Design review of a nanobody against ycdL

The target was the isochorismatase family protein ycdL from Pseudomonadota, possibly a single domain of it: MLAKGSWDYQLVDELVPQPGDIVLPKPRYSGFFNTPLDSILRSRGIRHLVFTGIATNVCVESTLRDGFFLEYFGVVLEDATHQAGPKFAQKAALFNIETFFGWVSDVETFCDALSPTSFAHIA

The starting nanobody (VHH) was: QLQLVESGGGLVQAGGSLRLSCTASGSTGFMGWFRQGPGKEREFVASIGGRRDRAYYVDSVKGRFTISRDNAKNTLYLQMNSLKSEDTAVYYCAARGPFPPPPYIHWGKGTRVTVSS

Backbone model:
């Protein structure tokens, strides 16, 4: 595990919860809906979110879109997420995100472009 | 500040072709074309994004229009073939930076395409 502030090792090599990670039960698909996620992120001064996991068109998209409405800036890593259902659902979700609600990147490009901006990883 | 400059618009007869260009002042992630016809809302035409250069098209232009880009030149292209009178519009280039922030879509000033019958 690379602990020296390198986000790329946390995103690529470890998909299980780590010490210091927050695990939130959610009653619906959005990680924001009726959870303390917004309060937690604001208390930490976090406005930038990076998304991985499944499903691109369900939990990922719904949480990213709620974050957009709450004035967060969301990036999905297309090579670290997968759709529920047929392949067109992946394409449709990524289109909606990169056209209207946020950014679509990949693990390598995102990690190479990292700056002092603090991101929260939503998985 | 990301700036976008369109070119290539003009008057063309139905069935003809035009190639639009849009040059960005810096690196981009999403790039796309929107258009606004007389008395209509601005509508999506085509876009290209991601590292895989995945292209999207509105149904009315599939098979007739081809979007592409040259990342070395920061330039987006729209090859428009088999043009129809309903393609008459001001065509706007749209882009977003490769990485947040800022979150805003940047717009060009537009280039007019007129298709005569």
């Amino acid at each position: 595990m690379l602990a020296k502030g390198s986000w790329d090792y946390q995103l690529v090599d470890e998909l299980v919860p780590q010490p210091g990670d927050i695990v939130l039960p959610k009653p619906r698909y959005s990680g924001f809906f009726n959870t303390p996620l917004d309060s937690i992120l604001r208390s930490r001064g976090i406005r930038h979110l990076v998304f991985t996991g499944i499903a691109t068109n369900v939990c990922v998209e719904s949480t990213l879109r709620d974050g957009f409405f709450l004035e967060y800036f969301g990036v999905v890593l297309e090579d670290a997420t997968h759709q529920a259902g047929p392949k067109f659902a992946q394409k449709a979700a990524l289109f909606n995100i990169e056209t209207f609600f946020g950014w679509v990147s990949d693990v390598e490009t995102f990690c190479d472009a990292l700056s002092p901006t603090s991101f929260a990883h939503i998985a | 500040q990301l700036q976008l400059v369109e070119s290539g618009g003009g008057l063309v007869q139905a069935g003809g072709s035009l190639r639009l260009s849009c040059t960005a002042s810096g690196s981009t992630g999403f790039m796309g074309w929107f258009r606004q016809g007389p008395g209509k809302e601005r509508e999506f035409v085509a876009s290209i994004g991601g590292r895989r250069d995945r292209a999207y098209y509105v149904d009315s232009v599939k098979g007739r229009f081809t979007i592409s880009r040259d990342n070395a030149k920061n330039t987006l292209y729209l090859q428009m073939n088999s043009l129809k009178s309903e393609d008459t519009a001001v065509y706007y280039c749209a882009a977003r930076g490769p990485f947040p922030p800022p979150p805003y879509i940047h717009w060009g000033k537009g280039t007019r395409v007129t298709v005569s019958s």

Residues are numbered sequentially along each chain, not by an antibody scheme. The site included a largely hydrophobic patch around target Phe73, Val75, Trp103 and Phe110, a helical stretch from Lys91 to Thr99, and the acidic Glu78, Glu98, Asp106 and Glu108. All structures were computed, and the effect of each mutation was inferred from the predicted interface rather than measured. Each step was compared with the baseline, the best design up to that point.

1. R96K changed a binder arginine that hydrogen-bonded to the backbone of target Glu98 and Gly102 and lay against Trp103. The mutation was predicted to boost binding and became the baseline. Lys96 kept the same partners. Elsewhere, binder Pro102 replaced Pro103 against target Phe73, and binder Arg52 lost its salt bridge to target Glu78. The contacts did not clearly explain the gain.

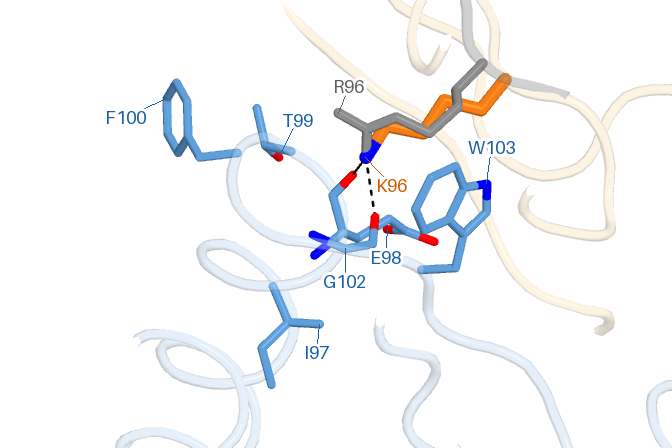
R96K near target Glu98, Gly102 and Trp103, with the old side chain gray, the new one orange and target residues blue. Here and below, any dashes link polar atoms that lie close in one sampled model; the text follows the consensus of the predictions, so the two can differ.

2. R54K+G97L+P100S altered binder Arg54, salt-bridged to target Glu78 and Glu98; Gly97, whose backbone bonded to target Trp103; and Pro100, seated among target His48, Phe73, Val75, Trp103 and Phe119. Predicted binding diminished, and the baseline stood. Leu97 kept the backbone bond, but Lys54 found no lasting partner and Ser100 only grazed target Trp103. Lost charge pairing and lost packing could both have contributed.

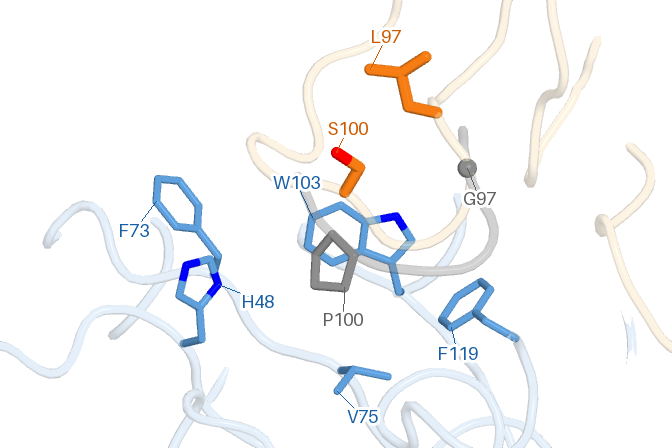
P100S and G97L with target His48, Phe73, Val75, Trp103 and Phe119.

3. F30L+P100E+P101G replaced binder Phe30, which rested on target Glu98 and Thr99, along with Pro100 in the hydrophobic patch and Pro101, which brushed target Trp103. The set was predicted to diminish binding and was dropped. Leu30 held only target Glu98, while Glu100 left the patch for target Ser115. A carboxylate probably suited that nonpolar surface poorly, although its effect was not isolated.

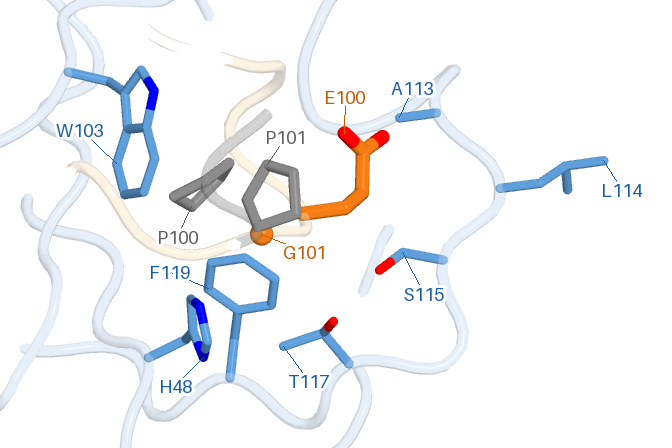
P100E and P101G with target His48, Trp103, Ser115 and Phe119.

4. R54L removed the binder arginine paired with target Glu78 and Glu98. On its own it diminished predicted binding, so Arg54 stayed. Leu54 made no persistent contact, and binder Arg51 also lost its salt bridge to target Asp106. The likely cause was that leucine offered neither charge nor hydrogen-bond donors to the glutamates.

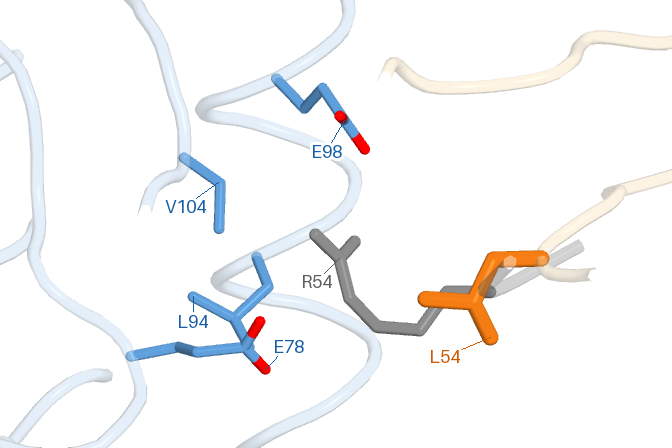
R54L with target Glu78, Leu94, Glu98 and Val104.

5. R54K+F99M+Y104W changed the same salt-bridging arginine, plus binder Phe99, which touched target Phe110, Ala113 and Phe119, and binder Tyr104, which touched target Phe73 and Trp103. Binding was predicted to diminish, leaving the baseline in place. Met99 retained the phenylalanine's partners, but Trp104 kept only target Phe73 and Lys54 scarcely reached target Glu78. The missing salt bridges were a plausible cause, in line with step 4.

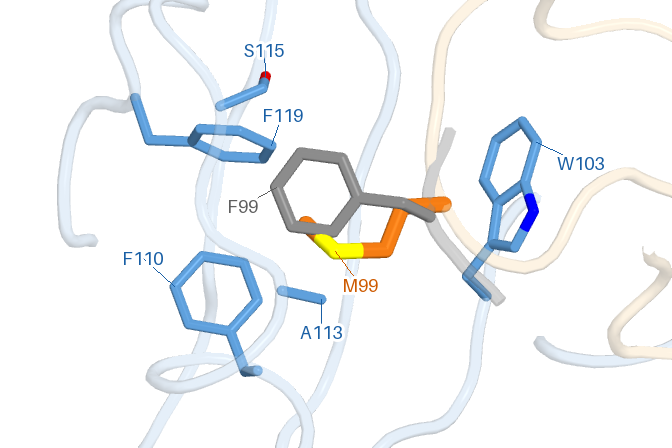
F99M with target Trp103, Phe110, Ala113 and Phe119.

6. F99Y+Y104V revisited binder Phe99, beside target Phe110, and binder Tyr104, on target Phe73 and Trp103. The pair was predicted to diminish binding and was not kept. Tyr99 reached target Val75 and Trp103, which binder Pro100 gave up, and Val104 merely skimmed Trp103. Valine may have been too short to cover the aromatic surface, or the new tyrosine may have displaced its neighbor.

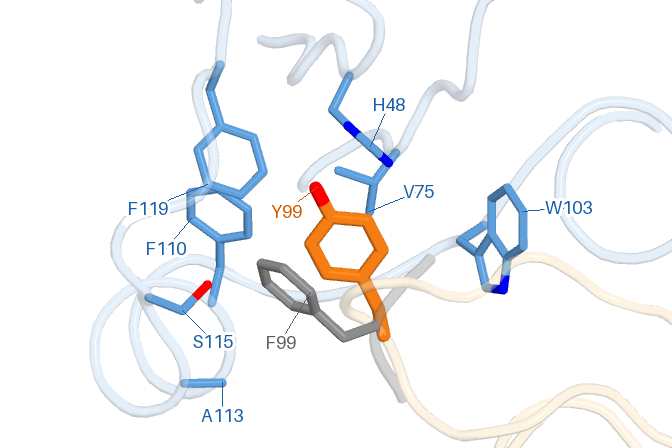
F99Y with target Val75, Trp103, Phe110 and Phe119.

7. A55T+F99L replaced binder Ala55, in faint contact with target Lys91, and binder Phe99, against target Phe110, Ala113 and Phe119. Together they boosted predicted binding and were carried forward. The Thr55 backbone hydrogen-bonded to target Lys91, and binder Tyr56 gained a bond to the backbone of target Phe95. Leu99 settled against target Val75 and Phe110. Either firmer anchoring on the helix or a better hydrophobic fit could have accounted for the gain.

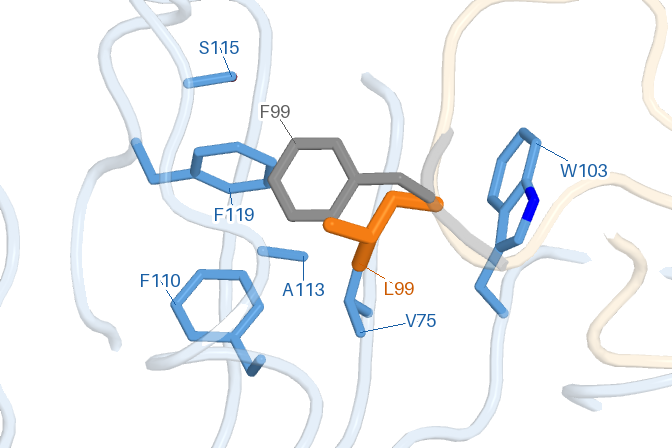
F99L with target Val75, Phe110, Ala113 and Phe119.

8. P100G removed the binder ring lying against target His48, Phe73, Val75, Trp103 and Phe119. Predicted binding was about unchanged, and the baseline kept proline. Gly100 made only glancing contacts, while binder Leu99 moved from target Phe110 onto His48, Phe73 and Trp103. The leucine apparently compensated by covering much of the vacated surface.

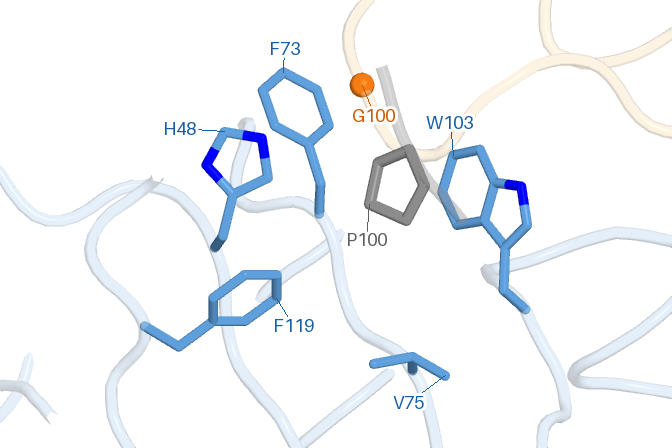
P100G with target His48, Phe73, Val75, Trp103 and Phe119.

9. P98L changed a binder proline that only brushed target Trp103. It made little difference to predicted binding and was not adopted. Leu98 lightly touched target Trp103 and Thr109, and binder Leu99 picked up target Ala113. The larger side chain seemed to bury too little surface to matter.

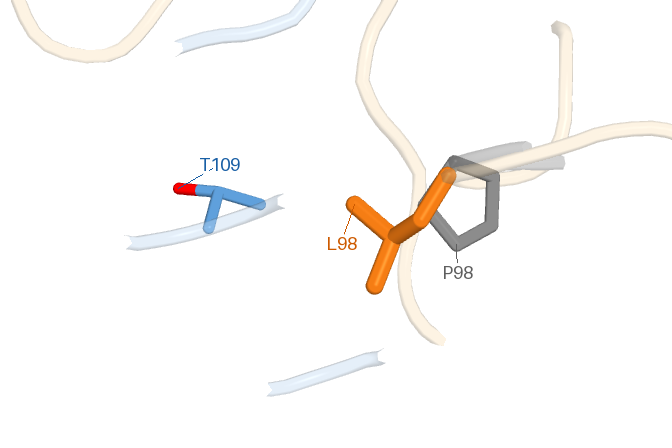
P98L beside target Thr109.

10. G29L+P101G+I105F altered binder Gly29, which had no stable partner; Pro101, which grazed target Trp103; and Ile105, which grazed target Thr99. This combination was predicted to boost binding and became the baseline. Leu29 lay against target Ser105 and Thr109, Phe105 rested on target Thr99, and Gly101 made only light contacts. Binder Pro98 also gained a backbone hydrogen bond to target Ser105. The larger hydrophobic residues probably extended the interface, and glycine may have let the loop adjust, but their contributions could not be separated.

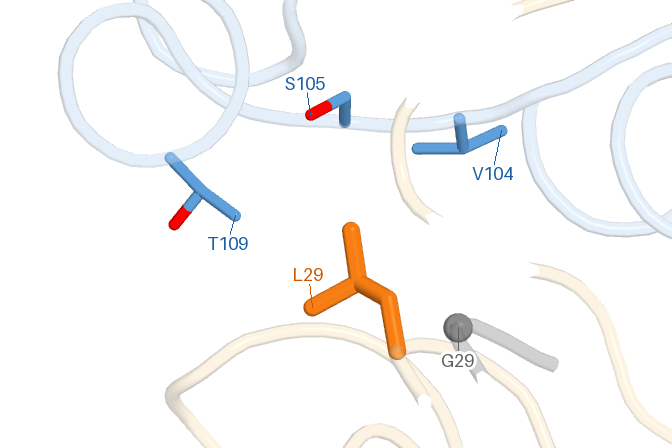
G29L with target Val104, Ser105 and Thr109.

11. G97K added a long, charged side chain at binder Gly97, by then only lightly touching target Trp103. The prediction was for diminished binding, so glycine remained. Lys97 made a backbone hydrogen bond to target Trp103, but binder Pro98 lost its bond to target Ser105 and binder Leu29 left target Thr109. A side chain here may have shifted the loop while adding no contact of its own, which would also fit G97L in step 2.

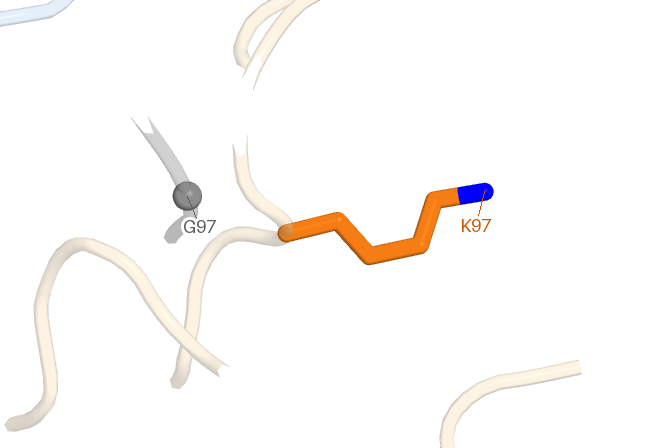
G97K, with no target residue near enough to be drawn.

12. P98L was applied to the newer baseline, where binder Pro98 contacted target Thr109 and Ala113 and bonded through its backbone to Ser105. Predicted binding stayed about level, and proline was retained. Leu98 held only target Ala113, while binder Lys96 gained packing against target Glu98. The similar results in two backgrounds suggested that the proline ring was not essential here.

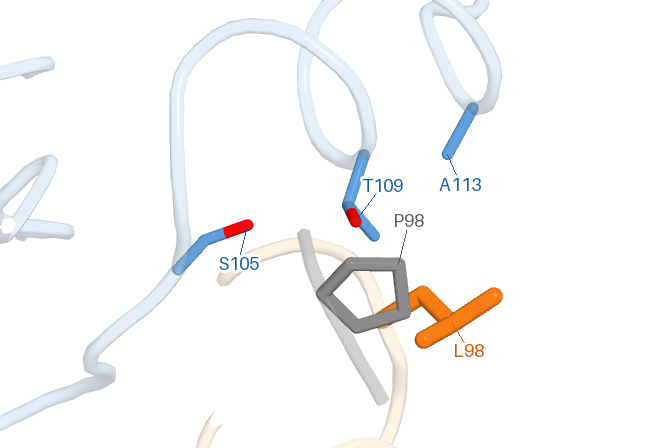
P98L with target Ser105, Thr109 and Ala113.

13. P98H+P100M replaced that same proline and binder Pro100, which sat on target His48, Phe73, Gly74, Val75 and Trp103. The pair diminished predicted binding and was set aside. His98 only skimmed target Trp103, Met100 lay on target Thr117 and Phe119, and binder Leu29 lost target Ser105 and Thr109. The bulkier residues may have forced a less favorable pose.

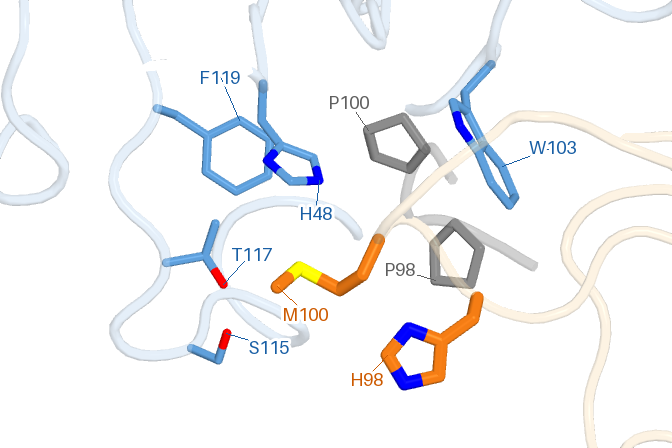
P100M and P98H with target His48, Trp103, Thr117 and Phe119, the old binder overlaid on the new pose.

14. K96V replaced the binder lysine that bonded to the backbone of target Glu98 and Gly102 and leaned on Trp103. It was predicted to diminish binding sharply, and Lys96 stayed. The nanobody could no longer be placed reliably on the target, so no new contacts could be read. Arginine and lysine can both reach backbone carbonyls and donate hydrogen bonds, whereas the valine side chain cannot, which probably removed a central anchor.

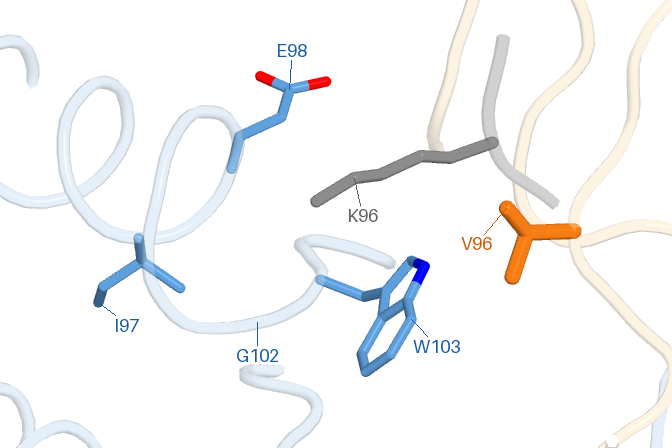
K96V with target Ile97, Glu98, Gly102 and Trp103.

15. F30L+P100G trimmed binder Phe30, against target Glu98, and binder Pro100, in the hydrophobic patch. Predicted binding diminished, and the baseline was kept. Leu30 still touched target Glu98, but Gly100 made little contact. Binder Leu99 moved onto target Val75 and Trp103, while binder Leu29 lost target Ser105 and Thr109. Since P100G alone had been neutral in step 8, the loss could have reflected F30L, the changed background or both.

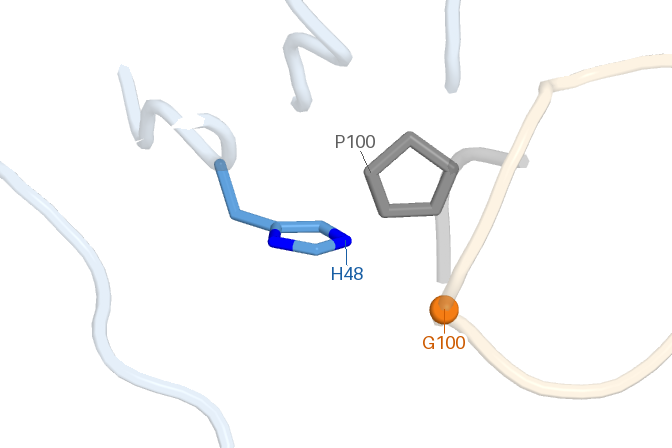
P100G beside target His48, the old binder overlaid on the new pose.

16. R51S+R54K changed binder Arg51, salt-bridged to target Asp106 and Glu108, and binder Arg54, salt-bridged to target Glu78 and Glu98 and resting on Leu94. Binding was predicted to diminish greatly, and neither mutation was kept. Ser51 hydrogen-bonded to target Glu78 and Asp106, and Lys54 paired only with Glu78. Binder Thr55 and Tyr56 also lost hydrogen bonds to the target helix. Weaker charge pairing across the acidic residues was the likely cause, though neither mutation was tested alone.

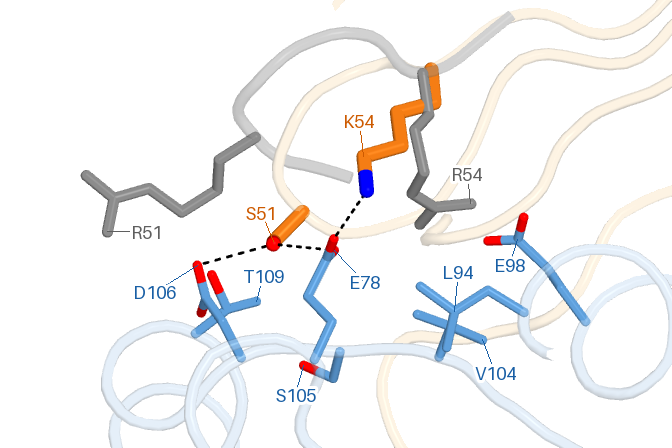
R51S and R54K with target Glu78, Leu94, Glu98 and Asp106.

The best design was the baseline from step 10, carrying G29L+A55T+R96K+F99L+P101G+I105F. Its interface was modelled with confidence, and the mutations together were predicted to boost binding greatly over the start.

Its sequence was: QLQLVESGGGLVQAGGSLRLSCTASGSTLFMGWFRQGPGKEREFVASIGGRRDRTYYVDSVKGRFTISRDNAKNTLYLQMNSLKSEDTAVYYCAAKGPLPGPPYFHWGKGTRVTVSS

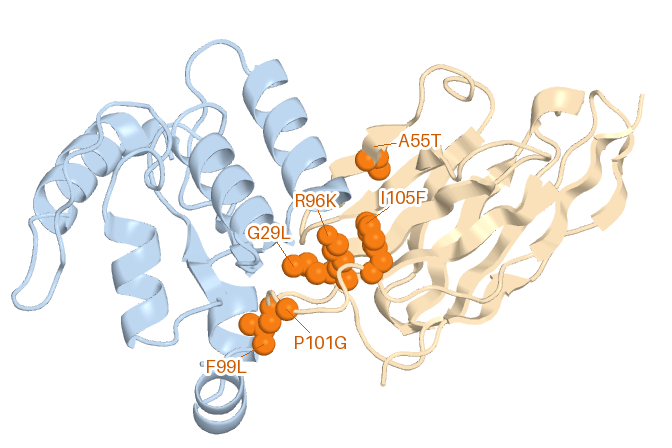
The final complex, with the target pale blue, the binder pale orange and side chains that differ from the start as orange spheres.

The predictions favored a long, positively charged hydrogen-bond donor at binder position 96, lysine ahead of arginine, reaching the backbone of target Glu98 and Gly102. They also favored binder Arg51 facing target Asp106 and Glu108, and binder Arg54 facing target Glu78 and Glu98. Nonpolar and aromatic side chains, here binder Leu99, Pro100, Pro102 and Tyr104, covered the patch around target Phe73, Trp103 and Phe110. Binder Phe30, Phe44, Thr55 and Tyr56 held the target helix, and binder Leu29 and Phe105 added packing, although the mutations at 29, 55, 99, 101 and 105 were favored only in combination.

The predictions argued against valine at binder position 96, leucine at 54 and lysine in place of Gly97. Every combination containing Lys54, Leu30 or a replacement for Tyr104 also fared worse, as did those with serine, glutamate or methionine at 100. Leucine at 98 and, in one background, glycine at 100 were tolerated without a predicted gain.